# Designing a minibinder against 2-oxoacid:ferredoxin oxidoreductase subunit gamma

This site on the gamma subunit of a bacterial 2-oxoacid:ferredoxin oxidoreductase posed a mixed chemical problem. A strand offered backbone hydrogen bonds, a neighbouring helix presented largely nonpolar side chains, and the surrounding loops were rich in glycine and charged residues. A binder had to cover the nonpolar surface while replacing the hydrogen bonds that polar groups lose when water is displaced. Every structure and binding outcome here was computed, not measured.

Target sequence: MTEKIMIAGSGGQGVLTLGLFIARIAAMEKKNATWLPAYGAEKRGGFSHCSVIISDGEIFSPMVENPDTLIVFDQRAYDTYKTRAKADTVVIENSTLVTDDNSSPGKKIKIPALEMANKLDQAKVMNVIVAGAYVAGKKMLGADNAMQTIKASLGKKEAEIMEKNIQAFKAGMEFAEKN

Starting 70-residue minibinder: QDSYAYAVYFRKDGTVVAATRYREDDDDDDYRRVRYYSNVSIEIDEENDVIYATDNDTGERYEVWRDDDQ

The two are predicted to dock like this:
């Protein structure tokens, strides 16, 4: 099994953190994973993207040209990377900030992740909602391992913070399963 | 030319390896090297868009290089 993921958006949307999170879930499942981040020099509003490869075998290059999963957080990311998708590519779109013009192939999962994060009164969990959509939509990684990875990342932080992250992850999964 | 990229490899055995690309500049050459940090922890400061790596063997913490090439 090999899964190639491209994630793109703008700085501050949690693009890089989502890639690192996915790679850490794969590591908990005893798989090989690579994470290749890239971001602009600007602190906010700059273009941000990363690639993640998950494999049961050796990974010889972290580069992704044509992903199995494309995750786009905003319109610029969609417009830039939509041509990388093929008919069997799963495209996860933050539909709060992305309008799909139907000009590219792929199996689309449209999730209003920013809106959902705002309803949880925590914009910082937008990327965790998208992670839930990824886990539910691709079924490449286990939901239990994903939640254990969240817990390991937060450590001994406040129970409220942990609960919001778990709620966000589950909300993303439920949305992707029903829509 | 200030662009750089790095890759982090999470291995099955639980080790984490960071490979970075950087330019060690003198005059005219766009010279690139890959530096390997075996056994690292990665943290992201989302507020400042900075990535940190800690070498778990030495305890030293490094700001990881950015890639602004798009």
């Amino acid at each position: 099994m090999t899964e190639k993921i491209m994630i793109a958006g703008s700085g501050g949307q949690g693009v890089l953190t989502l890639g690192l999170f996915i790679a850490r879930i794969a590591a908990m499942e005893k798989k090989n994973a690579t994470w290749l981040p890239a971001y602009g020099a600007e602190k906010r509003g700059g273009f941000s993207h990363c690639s993640v490869i998950i494999s049961d075998g050796e990974i010889f290059s972290p580069m992704v040209e044509n992903p199995d999963t494309l995750i786009v957080f905003d319109q610029r990311a969609y417009d830039t990377y939509k041509t990388r998708a093929k008919a069997d590519t799963v495209v996860i779109e933050n539909s709060t900030l992305v309008t799909d013009d139907n000009s590219s192939p792929g199996k689309k999962i449209k999730i209003p992740a920013l809106e959902m994060a705002n309803k949880l009164d925590q914009a910082k969990v937008m990327n965790v909602i998208v992670a839930g959509a990824y886990v539910a939509g691709k079924k490449m990684l286990g939901a239990d391992n994903a939640m254990q990875t969240i817990k390991a990342s937060l450590g001994k932080k406040e129970a409220e913070i942990m609960e919001k992250n778990i709620q966000a992850f589950k909300a993303g999964m439920e949305f992707a399963e029903k829509n | 030319q200030d662009s750089y990229a790095y890759a982090v490899y999470f291995r099955k055995d639980g080790t984490v390896v960071a490979a970075t690309r950087y330019r060690e500049d003198d005059d005219d050459d766009d010279y690139r090297r890959v530096r390997y940090y075996s056994n690292v922890s990665i943290e992201i400061d989302e507020e400042n868009d900075v990535i940190y790596a800690t070498d778990n063997d030495t305890g030293e913490r490094y700001e990881v290089w950015r890639d602004d090439d798009q």

In the starting model, the binder's first strand paired with the target strand, binder V8 with target W35 and binder F10 with target A33. Binder F10, I42, I44 and E46 faced the target helix. Each round made substitutions in the parent, meaning the best design up to that point.

## 1. A5→E and E46→V

The A5→E, E46→V variant was predicted to associate about as readily as the parent, which was retained. Binder loop residue E46 had rested against target G14 and hydrogen-bonded to target T17. Valine has no polar side-chain group and only grazed target L154. On the binder's first strand, position 5 exchanged a marginal contact with target L36 for one with target Y39.

The binder shifted, pulling its I44 off target L16 and W35 while its D2 gained a hydrogen bond to target H49. Gains may have offset losses.

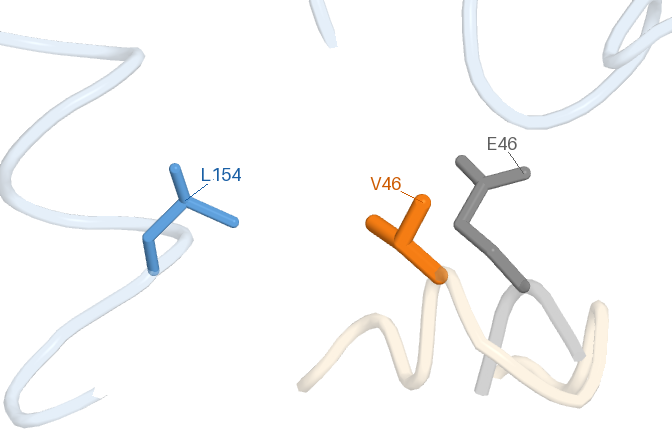
E46→V near target L154, with the old binder laid onto the new pose, the old side chain in gray, the new one in orange and the target residue in blue. Throughout, dashed lines are the polar contacts of just the one model drawn; the description keeps to bonds found in a majority of the models.

## 2. F10→A, K12→Y, E46→K and R66→K

Together, F10→A, K12→Y, E46→K and R66→K sharply lowered predicted affinity and were discarded. The variant could not be placed reliably, so its contacts were unknown. In the parent, binder F10 had covered target L20, A23, R24 and A27, a surface too broad for alanine. Losing that cover and reversing the charge beside target T17 were plausible causes, but neither was isolated.

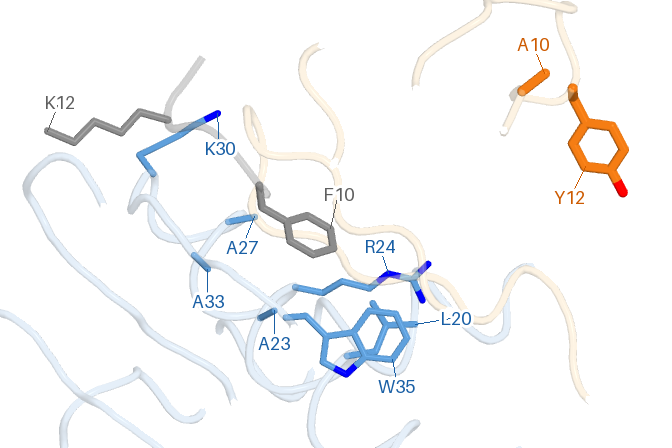
F10→A and K12→Y, with the variant laid onto the earlier pose, near target L20, A23, R24, A27 and K30.

## 3. K12→G

The K12→G variant was essentially no different from the parent in predicted binding, and lysine stayed. Binder loop residue K12 had lain along target K30, K31 and N32 and hydrogen-bonded to the backbone of target D56. Glycine kept only the bond from its own backbone to target N32. The lysine side chain therefore seemed to add little, perhaps because ordering a flexible chain near other positive charges costs about as much as it returns.

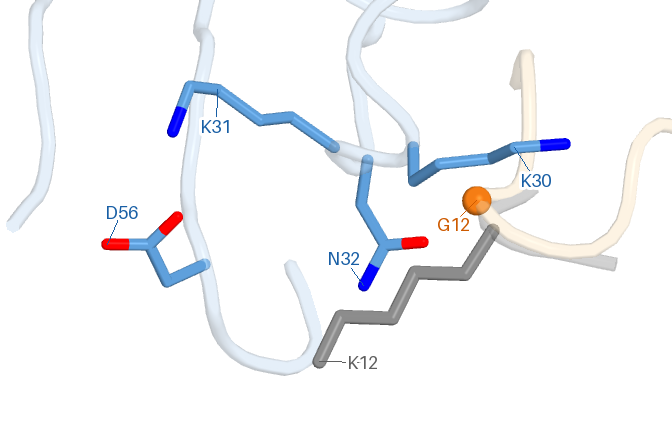
K12→G beside target K30, K31, N32 and D56.

## 4. D49→R

Predicted affinity for the D49→R variant went up, and it became the parent. On the binder's fifth strand, aspartate had skimmed target G11, G12, Y39, K43 and R44. Arginine made similarly faint contacts with target G11, G46 and F47. The gain belonged to this substitution alone, but the contacts did not explain it.

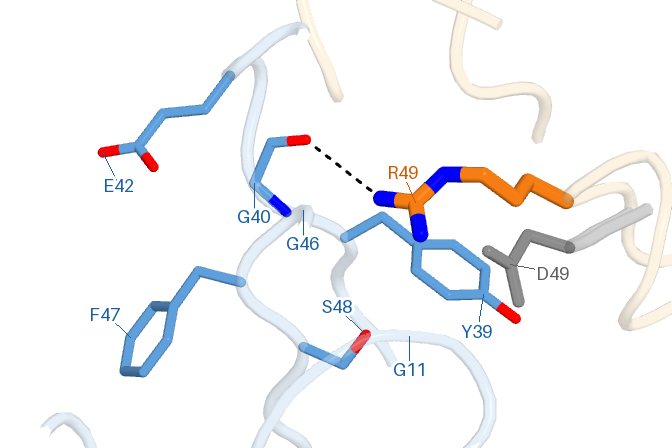
D49→R near target G11, Y39, E42, G46 and F47.

## 5. F10→L, K12→A, R49→G and I51→A

With F10→L, K12→A, R49→G and I51→A, the binder was expected to associate less readily than the parent, and the set was dropped. Every side chain became smaller. Binder position 10 lost target L20 and its packing against target A33, position 12 lost target D56, and position 51 kept target W35 but no longer reached target P37. Binder G49 made only glancing contacts.

The binder also moved, breaking the hydrogen bond from its I42 backbone to target R24. Thinner nonpolar packing probably contributed, as might the removal of the newly adopted arginine.

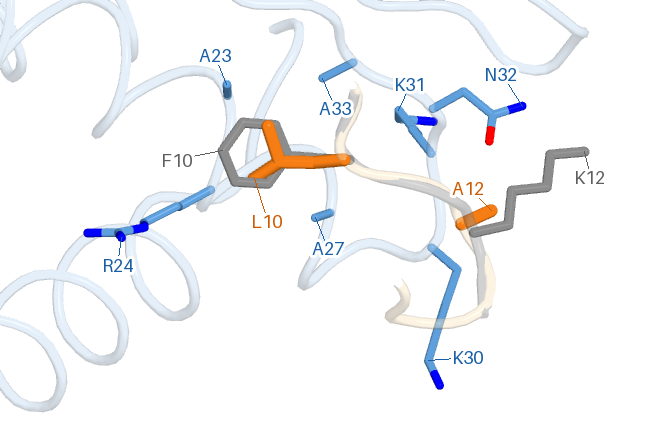
F10→L and K12→A beside target A23, R24, A27, K30, K31 and N32.

## 6. F10→L

On its own, F10→L lowered predicted affinity, so the parent kept phenylalanine. Leucine preserved the backbone bond to target A33 and still met target A23, R24 and A27, but it no longer packed against target L20 or A33. In this parent, the broad ring apparently bridged the target's helix and strand better than a shorter, branched side chain.

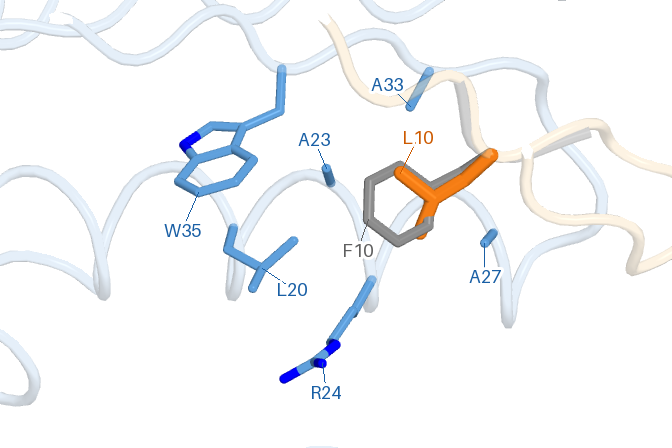
F10→L among target L20, A23, R24, A27, A33 and W35.

## 7. I44→F

The I44→F variant was modelled as a weaker binder than the parent and was set aside. On the binder's fourth strand, I44 had nestled among target L16, T17, L20 and W35. Phenylalanine retained only T17 and L20 of that group. The binder changed position, losing the hydrogen bond from its E46 to target T17 and the contact between its I51 and target P37. Hydrophobicity alone seemed insufficient here, with the rigid ring probably a poor match for the space.

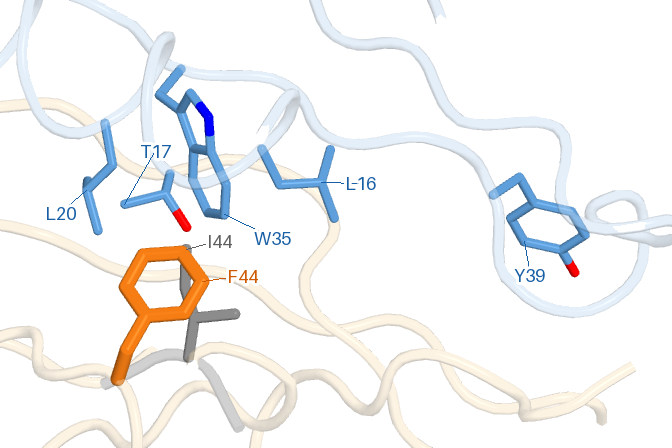
I44→F among target L16, T17, L20, W35 and Y39.

## 8. F10→P

Predicted affinity for the F10→P variant fell steeply, and the parent stood. Proline touched just target A23 and R24, and the backbone bond to target A33 disappeared. Nearby, binder K12 lost its hydrogen bonds to target N32 and D56. Proline lacks an amide hydrogen and constrains the backbone, so disrupted strand pairing likely explained why it cost more than leucine had.

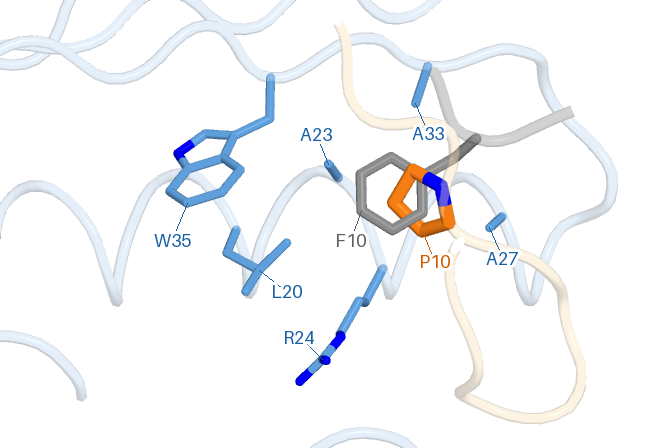
F10→P near target L20, A23, R24, A27 and A33.

## 9. F10→W and I44→Q

The F10→W, I44→Q variant was predicted to associate less readily than the parent and was not kept. Tryptophan preserved phenylalanine's contacts and added target W35. Glutamine hydrogen-bonded to target T17 and stayed against target L20, but gave up target L16 and W35.

As in round 7, the binder shifted, its E46 lost a bond to target T17, and its I51 left target P37. That resemblance pointed toward binder position 44, although tryptophan's own effect remained unknown.

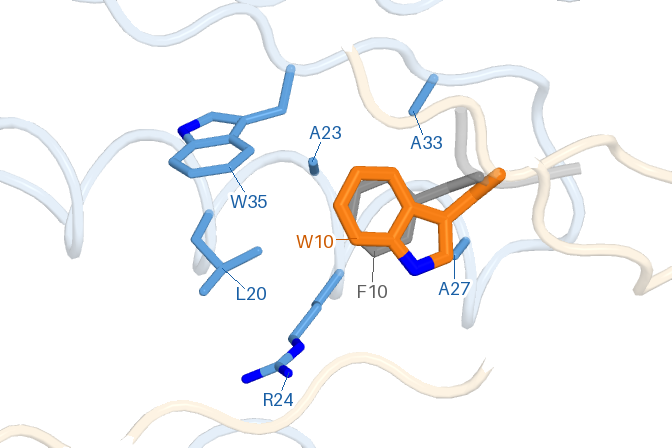
F10→W among target L20, A23, R24, A27, A33 and W35.

## 10. R11→M and V64→I

The pair R11→M and V64→I raised predicted affinity, and both were carried forward. On the binder's first strand, methionine only brushed target K31 and N32, as arginine had. Binder position 64, on the sixth strand, had no persistent target contact before or after. Elsewhere, binder D69 came to rest against target K43.

Removing a positive charge near target K31 might have eased repulsion, but the contacts offered no clear explanation, and neither substitution was tested alone.

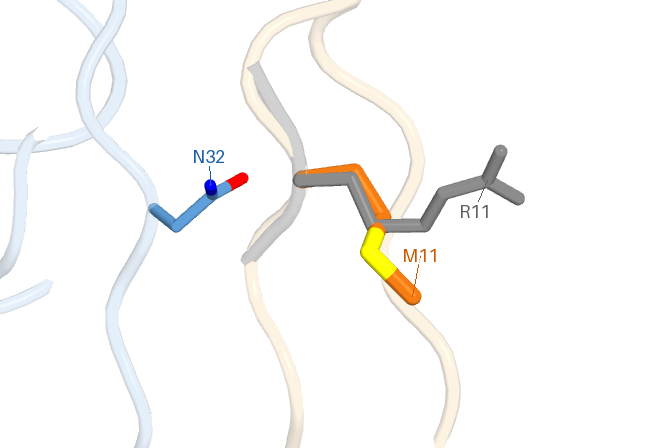
R11→M beside target N32.

## 11. I44→M and E46→Y

The I44→M, E46→Y variant was a weaker binder than the parent in the prediction and was rejected. Methionine, though nonpolar and flexible, lost target L16 and W35 just as phenylalanine and glutamine had. Tyrosine traded glutamate's hydrogen bond to target T17 for packing against target L154.

The repositioned binder gained some contacts, including its Y6 with target L36, but its I51 again left target P37. The result fitted a preference for compact branching at binder position 44, though tyrosine could also have been responsible.

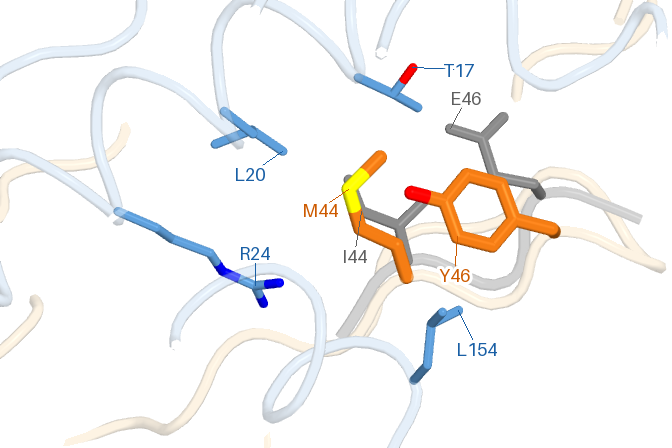
I44→M and E46→Y near target T17, L20, R24 and L154, with the old binder laid onto the new pose.

## 12. Y9→L and D45→S

Predicted affinity for the Y9→L, D45→S variant dropped a long way, and neither substitution was kept. Binder Y9, within the pairing strand, had leaned on target T34, whereas leucine made only slight contact with target A33 and T34. Binder position 45 had no lasting target contact with either side chain. The pose changed, suggesting that tyrosine might have helped seat the strand, although an indirect effect of serine could not be excluded.

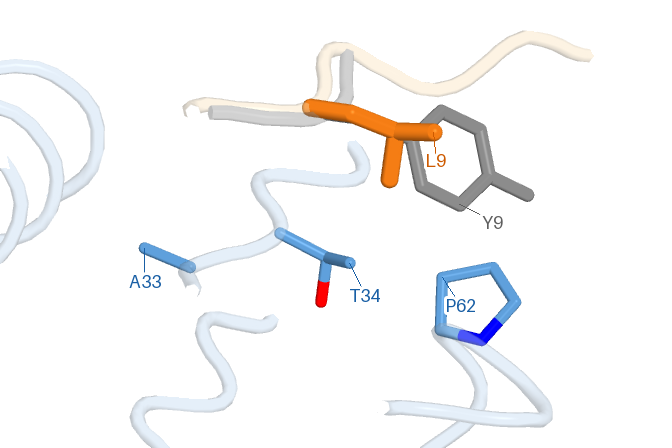
Y9→L near target A33, T34 and P62.

## 13. I44→V and V50→R

The I44→V, V50→R variant was expected to associate about as readily as the parent, which remained in place. Valine kept target W35 but lost target L16, T17 and L20, while the new arginine on the binder's fifth strand scarcely reached target Y39. Binder E46 gained contact with target G14 and a hydrogen bond to the backbone of target L16, and binder D69 left target K43.

Valine shares isoleucine's β-branched shape, which suits strands. That shape may have preserved the pose while the binder's E46 made up for lost packing.

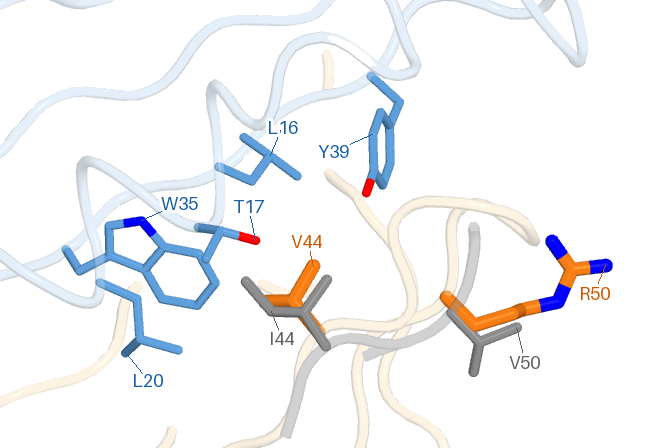
I44→V and V50→R near target L16, T17, L20, W35 and Y39.

## 14. K12→E and I42→L

Combining K12→E with I42→L greatly lowered predicted affinity, and the pair was discarded. Glutamate stayed on target N32 but lost target K31 and D56. On the binder's fourth strand, leucine kept the backbone bond to target R24 but lost target L20. Binder I51 also separated from target P37.

Since glycine had been tolerated at binder position 12, loss of lysine alone was an unlikely cause. Repulsion between glutamate and target D56, poorer cover of target L20, or both could have accounted for the fall.

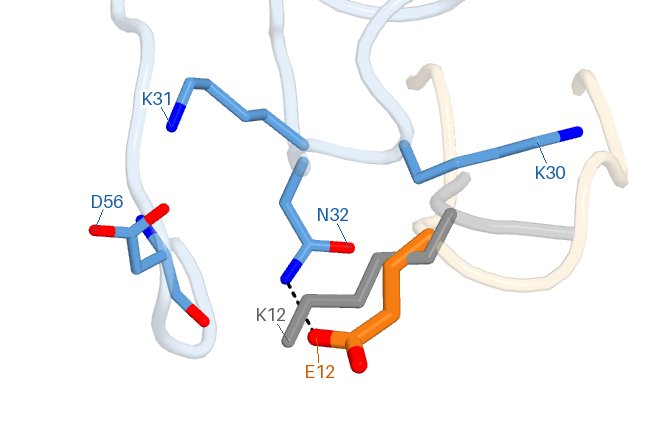
K12→E beside target K30, K31, N32 and D56.

## 15. A5→L, F10→L, D68→P and D69→N

The variant carrying A5→L, F10→L, D68→P and D69→N was predicted to be a stronger binder than the parent and replaced it. Binder L5 settled against target P37, which alanine had hardly reached, and binder W65 joined it there. Near the binder's C terminus, P68 packed against target Y39, a ring-on-ring pairing that is often favorable. Binder N69 replaced aspartate's salt bridge to target K43 with a hydrogen bond to the backbone of target E42.

Binder L10 again lacked target L20, although this time it kept its packing against target A33. Given round 6, the other substitutions may have outweighed or removed its cost.

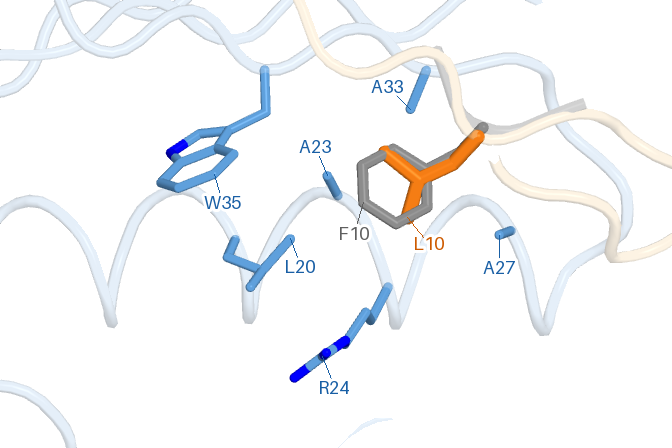
F10→L among target L20, A23, R24, A27, A33 and W35.

## 16. I51→Y

Predicted affinity for the I51→Y variant went down, and isoleucine stayed. Tyrosine still contacted target W35 and P37, but its neighbours suffered. Binder I44 and W65 both lost target L16, and binder E46 lost its bond to the backbone of target T17. The larger ring probably crowded these residues away from the target helix.

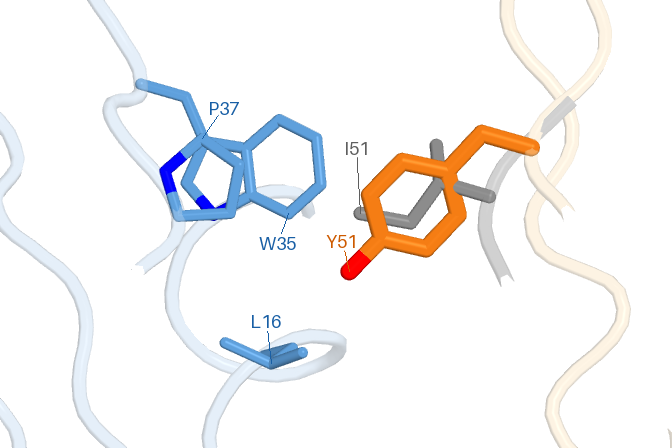
I51→Y beside target L16, W35 and P37.

## 17. L5→V, V8→L, M11→F and I44→N

With L5→V, V8→L, M11→F and I44→N, the binder was predicted to associate far less readily than the parent, and the set was dropped. The first-strand substitutions changed their own contacts little. Asparagine, however, gave up packing against target L16 and L20, hydrogen-bonded to target T17 and Y39, and lay against target W35 and Y39. The binder shifted, with its I51 leaving target P37 and its W65 leaving target L16. A polar amide in this largely nonpolar patch was a likely cause, though it was not tested alone.

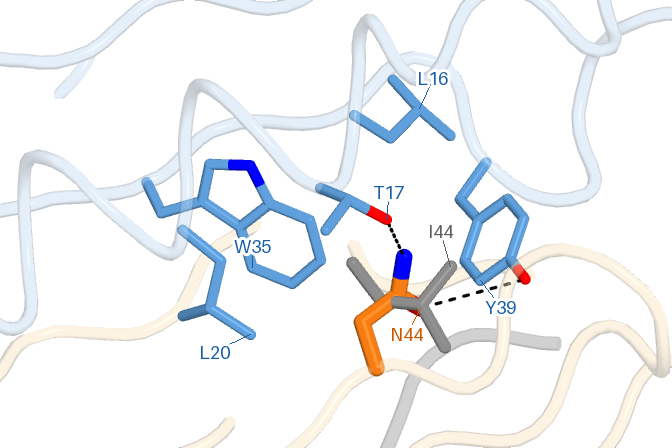
I44→N among target L16, T17, L20, W35 and Y39.

## The resulting design

The best design came from round 15 and was predicted to bind far better than the start. It carried A5→L, F10→L, R11→M, D49→R, V64→I, D68→P and D69→N.

Final sequence: QDSYLYAVYLMKDGTVVAATRYREDDDDDDYRRVRYYSNVSIEIDEENRVIYATDNDTGERYEIWRDPNQ

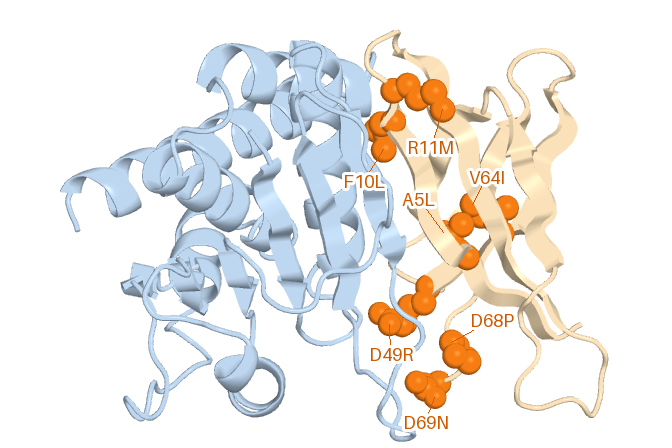
The whole final complex, with the target in pale blue, the binder in pale orange and side chains that differ from the start as orange spheres.

## What this target wants from a binder

The predictions favored intact strand pairing from binder positions 8 and 10 to target W35 and A33, with a sizeable nonpolar side chain at 10 against the target helix. Phenylalanine beat leucine in the direct comparison, leucine served in combination, and proline was the residue to avoid. Binder Y9 appeared worth keeping against target T34.

Around target L16, L20, W35 and P37, they favored isoleucine at binder positions 42, 44 and 51. A variant with valine at 44 held level, whereas those with aromatic, long or polar residues there fared worse, as did those with alanine or tyrosine at 51.

At the rim, they favored arginine over aspartate at binder position 49 and, as parts of combined substitutions, binder M11 and I64, binder L5 on target P37, and binder P68 and N69 along the target loop bearing Y39 and E42. Binder E46 supplied hydrogen bonds to target T17 but appeared replaceable. Binder position 12 could do without its side chain, although a negative charge there, close to target D56, remained a risk to avoid.